# Nanobody mutations against an enediyne antibiotic chromoprotein

The target is an enediyne antibiotic chromoprotein from Pseudonocardiaceae.

Target sequence: MTAVFAVAAGITVLSGTSPAVAAVTPSITVDPTTGLAGGDRVAVYGKNFPAGQVIAVIQCNDPGHSPEKLACNLAGYVSEAADATGGFTQKLTVRSSFDGVNLVTGEPLGKIDCTVAPGCTVLAANVEGAPVFAEPVPISFGS

Starting nanobody, numbered sequentially like the target: DVQLVESGGGLVQPGGSLRLSCAASESIANVLALAWYRQGPGEQRELVAVIWKGGNTFYADSVKGRFTISRDNAKNMVYLLMSNLRPEDTAVYYCNRLPRRPWGQGTQVTVSS

Modelled complex:
């Protein structure tokens, strides 16, 4: 009945005063996300990550519903420990194309072209230990 | 946290070889990926090589064909065999997991005639 209790708590919050405590999830913001050119540096702002945990920021393709096809620019990633408030600020150089590698298996997946559909994303996550990740942010290249 | 301790650095002439070692404080058999990095004077630390649990490897273009990463899960060791060394390979070399921020002391490699 866990799902029923969660829905009921949500309805209570919407209907008036509620004792419910707000939940937070890790997230990133990327700026800019459109009009990019290969070699551009984008700002990546993280929030609500566990303090002190090392978070990698990396450009990847969009694998759709096929996580085994996730291909990332391993040569270009950056990483930083989240600060005491759970945040970080990083700069990521993005590429219009790159040699893609699956981060879980190391499988080389060939050249990724971010200028054609389905395009590319920016990810922030760890690869070991308990999963900590943010919703991937789509990016698009101009022309 | 797994502790990783680098060793095997030294002074070597151009064209020479060295093997770096990385000793882990606990089993690496189930560690998904292990890596070598290096940092030259006044430079940012750069990824050199990666080895995944399944045996796939990745090398930076600057070392491809000259360096070989390997892992020995029975001994809890990661190695970097460096061949045909050049002065630009001079750096402190670090072993780590992906992704990791806390760095060990590293091991100095100096390539000089």

All structures and effects on binding are computed predictions, not measurements.

## Ala33→Arg + Pro99→Ile

Judged against the starting sequence, Ala33→Arg + Pro99→Ile confers improved predicted binding. In CDR1, Arg33 hydrogen-bonds to the backbone of target Leu103, where alanine had no stable contact. In CDR3, Ile99 keeps proline's contact with target Val127 and adds Ala56 and Tyr77, plausibly covering more nonpolar surface. The pose also shifts, and neither mutation can be credited alone. This variant becomes the parent sequence.

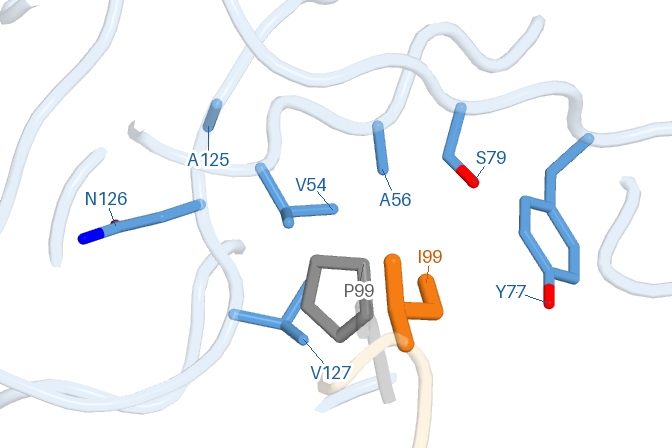
Pro99→Ile near target Ala56, Tyr77 and Val127, with the old side chain gray, the new one orange and target residues blue. Each close-up shows one of several predicted models, with close polar atoms joined by dashes; some don't hold up in repeat predictions, and the text doesn't count them.

## Arg33→Asn + Arg100→Gly

With Arg33→Asn + Arg100→Gly, the binder is predicted to grip the target less well. The shorter Asn33 loses the bond to target Leu103, and Gly100 in CDR3 only grazes target Glu128, against which arginine rested. Both mutations are discarded.

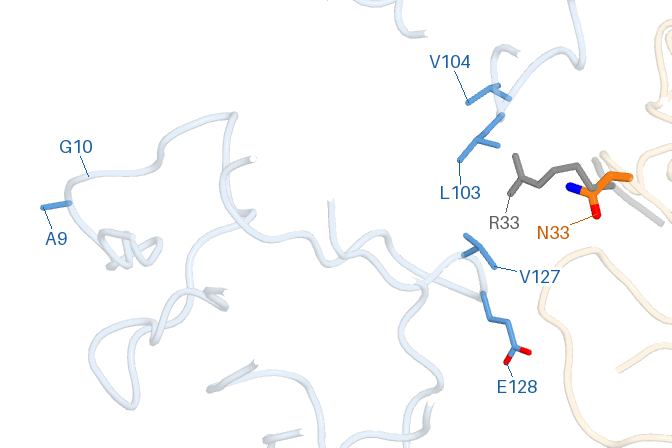
Arg33→Asn near target Leu103, Val104, Val127 and Glu128.

## Leu32→Tyr + Leu98→Trp

Leu32→Tyr + Leu98→Trp weakens predicted affinity. Both leucines were marginal contacts. Tyr32 now lies against target Val104, while Trp98 spreads across target Ala56, Leu74, Tyr77, Leu103 and Val127 and hydrogen-bonds to Tyr77. However, the binder's framework loses its Tyr37 bond to target Tyr77 and its Leu47 contact with target Leu74, suggesting that the added bulk displaces existing interactions. The parent sequence stands.

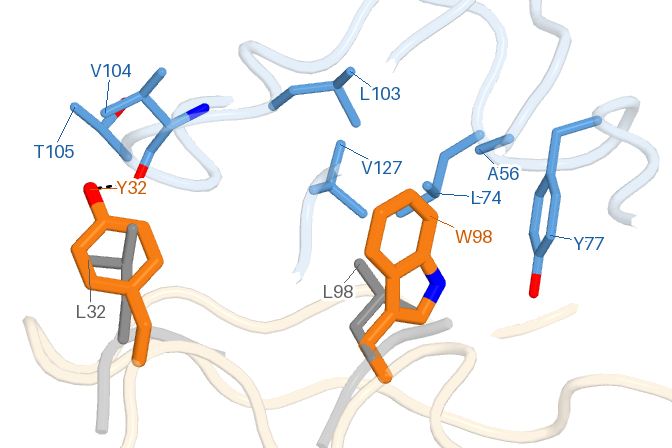
Leu98→Trp and Leu32→Tyr near target Leu74, Tyr77, Leu103 and Val104.

## Asn56→Thr + Phe58→Tyr

The binder bearing Asn56→Thr + Phe58→Tyr, both in CDR2, is expected to stick less well than the parent sequence. Thr56 preserves the backbone bond to target Thr105 and the contact with Gly106. Tyr58 stays on target Leu74 but trades Ala75 for Val101. These similar contacts do not explain the decline, and the pair is dropped.

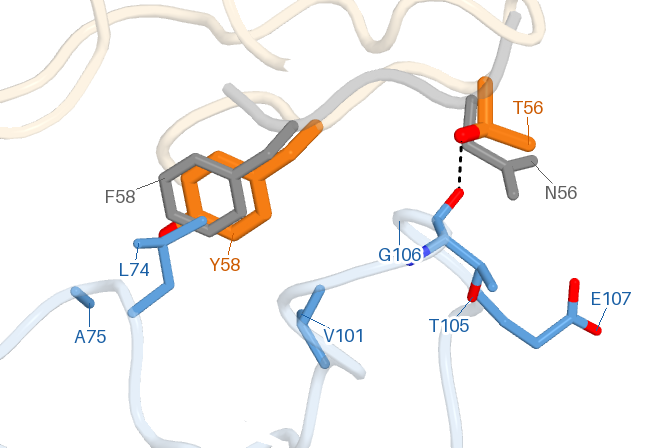
Phe58→Tyr and Asn56→Thr near target Leu74, Ala75, Val101 and Thr105.

## Asn56→Asp + Phe58→Met + Leu98→Phe

The Asn56→Asp + Phe58→Met + Leu98→Phe variant is likely to bind far less avidly than the parent sequence. No reliable complex emerges, so its contacts are unknown. Aspartate lacks the amide donor that Asn56 can offer the target Thr105 backbone, and methionine removes a ring from target Leu74 and Ala75. Either could matter, as could the larger Phe98. None is kept.

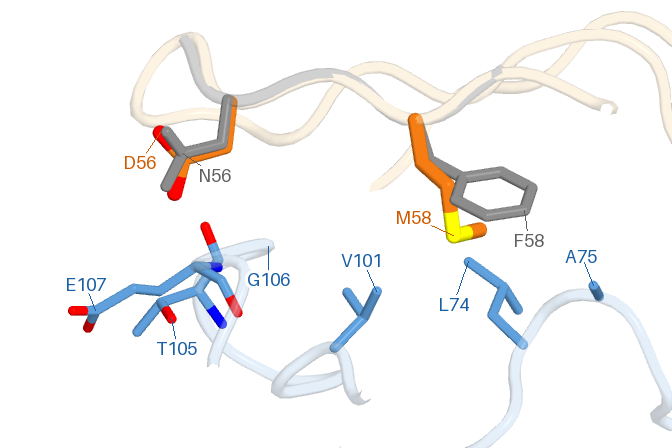
Phe58→Met and Asn56→Asp, overlaid on the parent's pose, near target Leu74, Ala75 and Thr105.

## Arg97→His

Judged against the parent sequence, Arg97→His in CDR3 confers greatly diminished predicted binding. His97 gains a hydrogen bond to target Glu128, which arginine only brushed, so the contacts do not account for the result. Losing a positive charge near that glutamate is one possible cause. Arg97 stays.

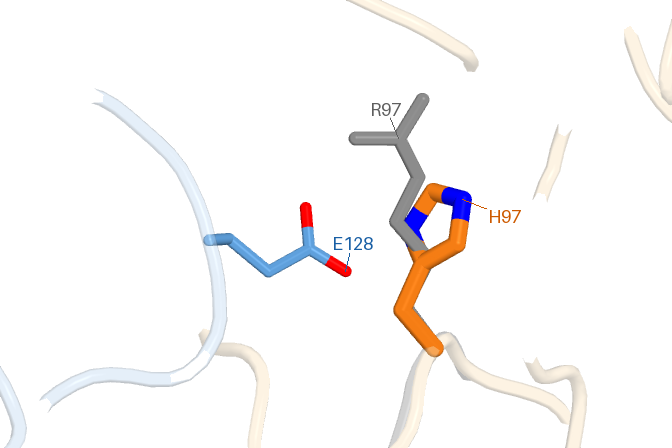
Arg97→His beside target Glu128.

## Leu98→Tyr + Arg101→Phe

With Leu98→Tyr + Arg101→Phe, the modelled grip is much worse, and the binder cannot be placed with confidence. In the parent sequence, Leu98 skims target Leu74 and Arg101 rests on target Val54. Exchanging a charged CDR3 side chain for a nonpolar ring may be costly, but the two effects cannot be separated. Both mutations are dropped.

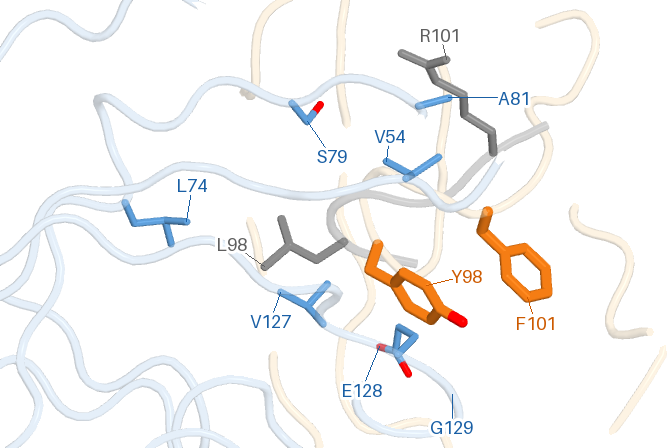
Leu98→Tyr and Arg101→Phe, overlaid on the parent's pose, near target Val54, Leu74 and Ser79.

## Arg100→His

Arg100→His improves predicted affinity. His100 makes less contact with target Glu128 than arginine did, but binder Arg97 now meets that glutamate and binder Arg33 reaches target Val127. The benefit therefore seems indirect, perhaps because histidine leaves room for these arginines. His100 enters the parent sequence.

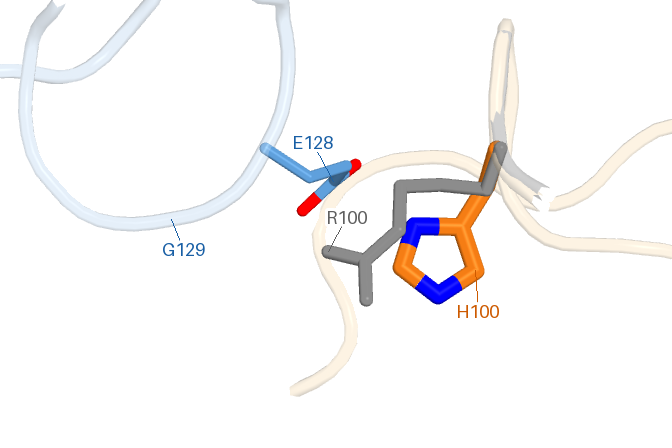
Arg100→His beside target Glu128 and Gly129.

## Asn30→Ser + Gly54→Lys + Ile99→Leu + His100→Arg

The binder bearing Asn30→Ser + Gly54→Lys + Ile99→Leu + His100→Arg is predicted to stick far less well than the parent sequence. Position 30 stays off the interface, Lys54 in CDR2 gains contact with target Thr105, and Leu99 loses target Ala56. Arg100 returns to target Glu128, while binder Arg33 loses its salt bridge there and its contacts with target Val127. Undoing the histidine substitution probably explains part of the decline. The set is discarded.

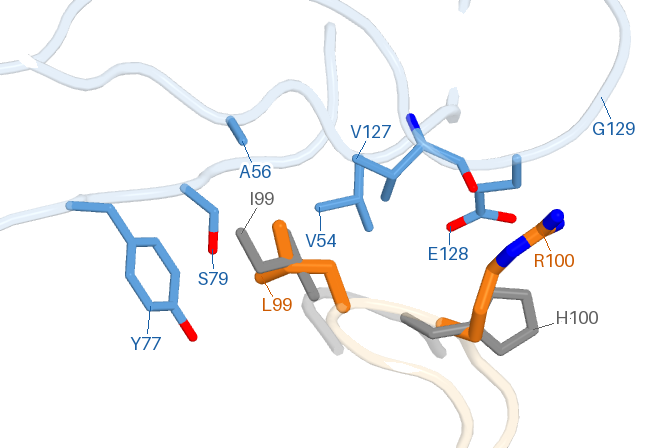
Ile99→Leu and His100→Arg near target Ala56, Tyr77, Val127 and Glu128.

## Asn56→Asp + Arg97→Thr + Leu98→Gln + Arg101→Lys

The Asn56→Asp + Arg97→Thr + Leu98→Gln + Arg101→Lys variant is likely to bind much less avidly, and its placement is unresolved. It alters residues that contact target Thr105, Glu128, Leu74 and Val54, respectively. Adding an acid at 56 and removing Arg97 both echo earlier losses, though neither is isolated here. The parent sequence is unchanged.

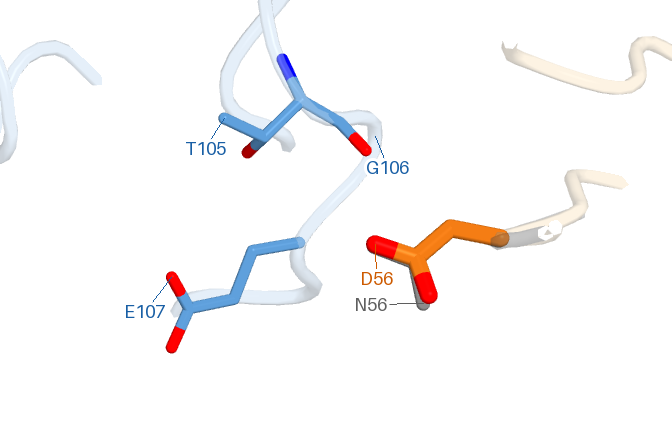
Asn56→Asp, overlaid on the parent's pose, near target Thr105, Gly106 and Glu107.

## Gly54→Asn + Phe58→Tyr + Ile99→Phe

Relative to the parent sequence, Gly54→Asn + Phe58→Tyr + Ile99→Phe confers improved predicted binding. Asn54 bonds to the target Thr105 backbone, which glycine did not engage. Tyr58 keeps target Leu74 and Val101 but gives up Ala75. Phe99 extends isoleucine's nonpolar footprint to target Leu74 and Leu103, and its backbone bonds to target Ser79.

These gains apparently outweigh binder Arg33 leaving target Val127 and Glu128, and binder Asp61 approaching the like-charged target Asp99. All three mutations are carried forward.

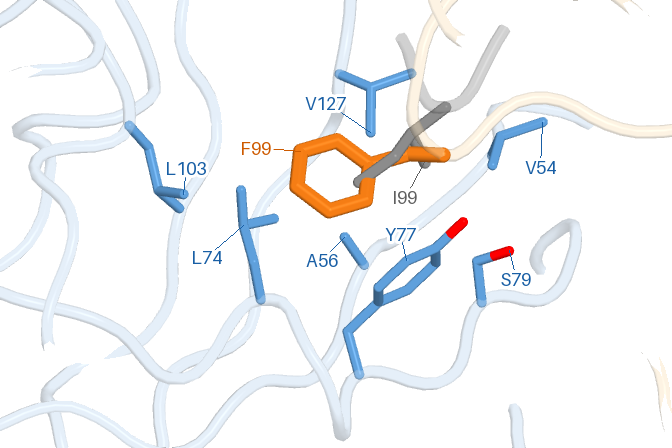
Ile99→Phe among target Ala56, Leu74, Tyr77, Ser79, Leu103 and Val127.

## Arg33→Lys + Asn56→Glu + Tyr58→Glu

With Arg33→Lys + Asn56→Glu + Tyr58→Glu, the binder is expected to grip far worse, and no dependable pose is found. The original residues bond to the target backbone at Leu103 and Thr105 and cover Leu74 and Val101. Glutamates plausibly suit neither that nonpolar surface nor the nearby target Glu107. The variant is set aside.

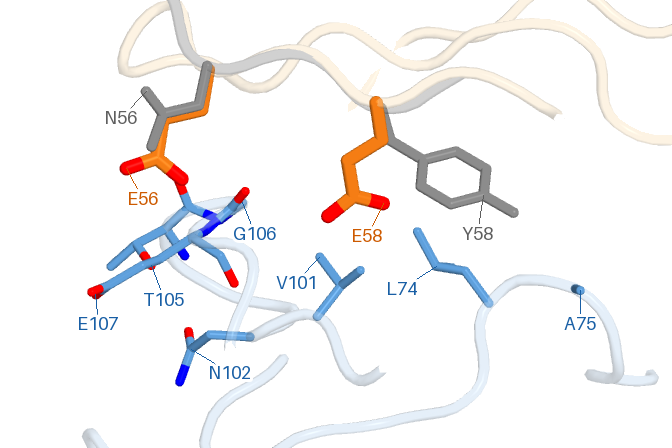
Tyr58→Glu and Asn56→Glu, overlaid on the parent's pose, near target Leu74, Val101, Thr105 and Glu107.

## Asn30→Ser + Leu32→Asn + Leu98→Tyr + Arg101→Lys

Asn30→Ser + Leu32→Asn + Leu98→Tyr + Arg101→Lys improves predicted affinity. Where both leucines made only light contact, Asn32 bonds to the backbone of target Val104, and Tyr98 lies against target Leu74 and Tyr77 while bonding to the Leu74 backbone. Binder Phe99 leaves target Leu74 but gains Ile58 and a backbone bond to Tyr77. Ser30 remains off the interface, and Lys101 loses arginine's bond to target Ser79.

The new hydrogen bonds are a plausible source of the gain, and tyrosine at 98 is evidently tolerated in this context. All four mutations join the parent sequence.

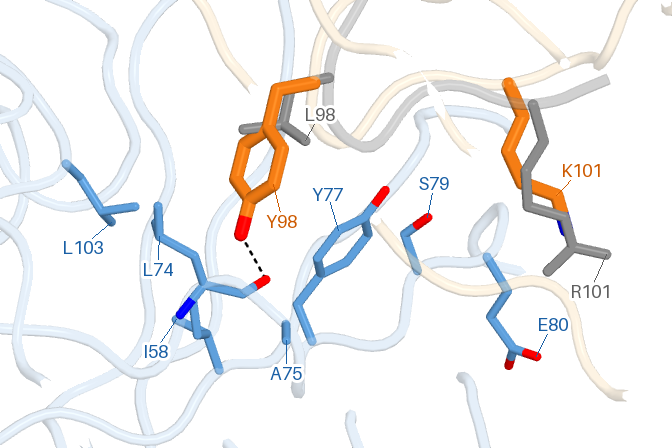
Leu98→Tyr and Arg101→Lys near target Leu74, Tyr77, Ser79 and Glu80.

## Arg33→Tyr + Tyr58→Phe + Tyr98→Ile + Phe99→Asp

The binder bearing Arg33→Tyr + Tyr58→Phe + Tyr98→Ile + Phe99→Asp is predicted to stick much less well than the parent sequence. The pose moves, and Tyr33 meets target Thr2 and Phe5 instead of Leu103. Phe58 adds target Ala75, but Ile98 loses target Leu74. Asp99 bonds to target Tyr77 and Ser79 yet abandons most of phenylalanine's nonpolar contacts, probably a poor exchange. Nothing is retained.

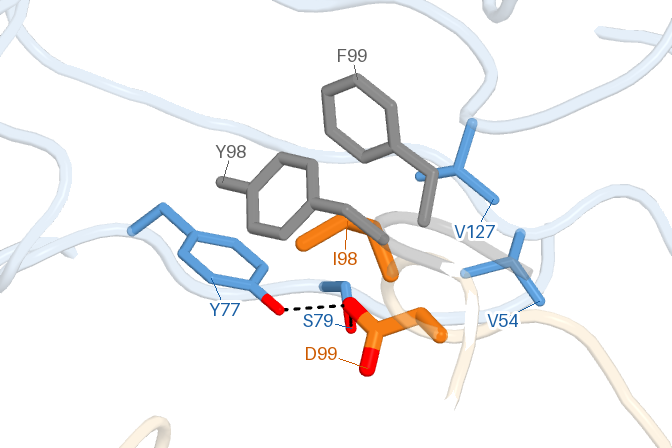
Phe99→Asp and Tyr98→Ile near target Tyr77, Ser79 and Val127, with the old binder overlaid on the new pose.

## Tyr98→Trp

The Tyr98→Trp variant is likely to bind far less avidly than the parent sequence. Trp98 touches target Leu74 and Leu103 but loses the Leu74 backbone bond and the Tyr77 contact. Binder Tyr37 and Leu47 also lose contacts with this patch. The larger ring, lacking tyrosine's hydroxyl, appears to fit poorly against it. Tyr98 stays.

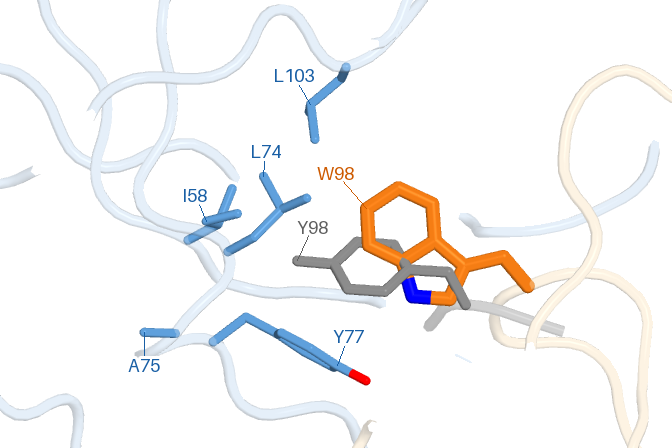
Tyr98→Trp near target Leu74, Ala75, Tyr77 and Leu103.

## Asn54→Gly + Tyr98→Trp + Phe99→Ile + Lys101→Glu

Judged against the parent sequence, Asn54→Gly + Tyr98→Trp + Phe99→Ile + Lys101→Glu confers diminished predicted binding. Gly54 loses the bond to target Thr105. Ile99 gives up target Ile58, Leu103 and its backbone bonds, while Glu101 settles on target Val54. Trp98 bonds to target Tyr77 instead of Leu74, and binder Tyr37 loses Tyr77, again suggesting that tryptophan displaces framework contacts. The set is dropped.

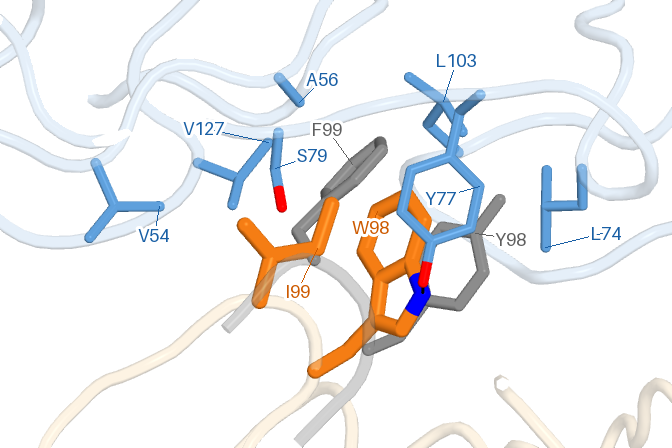
Phe99→Ile and Tyr98→Trp near target Ala56, Leu74, Tyr77, Leu103 and Val127.

## Arg33→Gly + Trp52→Phe

With Arg33→Gly + Trp52→Phe, the computed grip is much worse. Both original residues bond to the target Leu103 backbone, and neither replacement side chain can donate a hydrogen bond. Phe52 in CDR2 keeps target Thr105 and Gly106 and gains Val104, but loses Leu74 and Val101. Weaker anchoring on this loop is the likely cause, and both mutations are discarded.

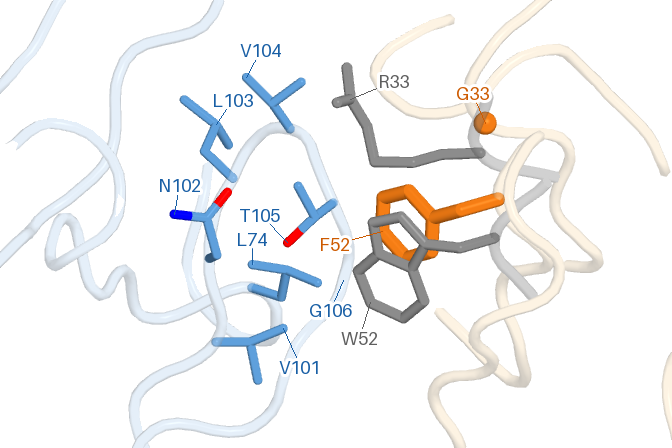
Trp52→Phe and Arg33→Gly near target Leu74, Val101, Leu103 and Thr105.

## Asn54→Ser

Asn54→Ser weakens predicted affinity. Serine still bonds to the target Thr105 backbone, so the contacts leave the difference unexplained, although the longer amide may offer better geometry. Asn54 stays.

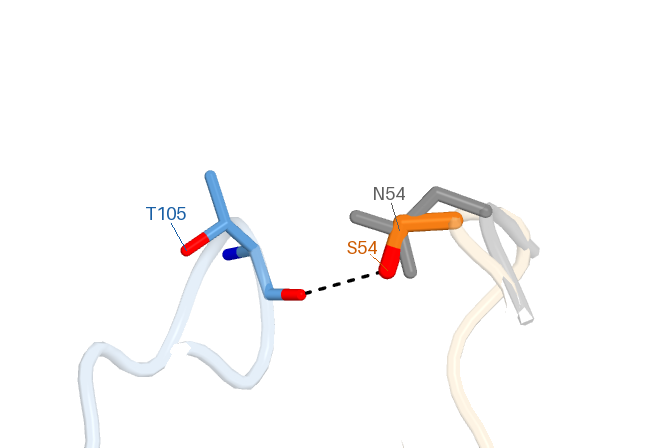
Asn54→Ser beside target Thr105.

## Final design and target preferences

The best design is the parent sequence established by Asn30→Ser + Leu32→Asn + Leu98→Tyr + Arg101→Lys. It also carries Arg33, Asn54, Tyr58, Phe99 and His100. Its interface is modelled with confidence, and its predicted binding is far better than that of the starting nanobody.

Final sequence: DVQLVESGGGLVQPGGSLRLSCAASESIASVNRLAWYRQGPGEQRELVAVIWKNGNTYYADSVKGRFTISRDNAKNMVYLLMSNLRPEDTAVYYCNRYFHKPWGQGTQVTVSS

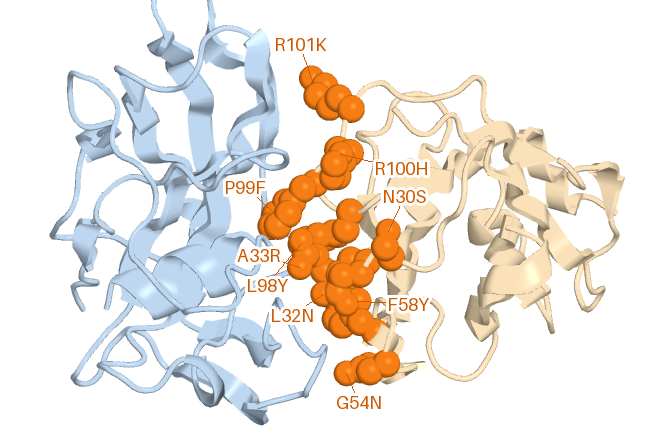
The final complex, with the target pale blue, the binder pale orange and side chains that differ from the start as orange spheres.

The predictions favor aromatic cover of the target's nonpolar surface around Leu74, Tyr77, Val101 and Val127, supplied by binder Trp52, Tyr58, Tyr98 and Phe99 with framework Tyr37 and Leu47. Along the target backbone from Leu103 to Thr105, they favor hydrogen-bonding side chains: binder Asn32, Arg33, Trp52, Asn54 and Asn56. Beside target Glu128, they favor arginine at binder position 97 and histidine at 100. Single mutations directly support only Asn54, Arg97, Tyr98 and His100; the other preferences rest on combinations and modelled contacts.

The predictions disfavor tryptophan at binder position 98, histidine at 97 and serine at 54. Variants that replace Arg33 or Trp52, or put acids at 56, 58 or 99, also fare poorly, though always alongside other mutations. Added contacts alone are an unreliable guide, especially when they displace existing ones.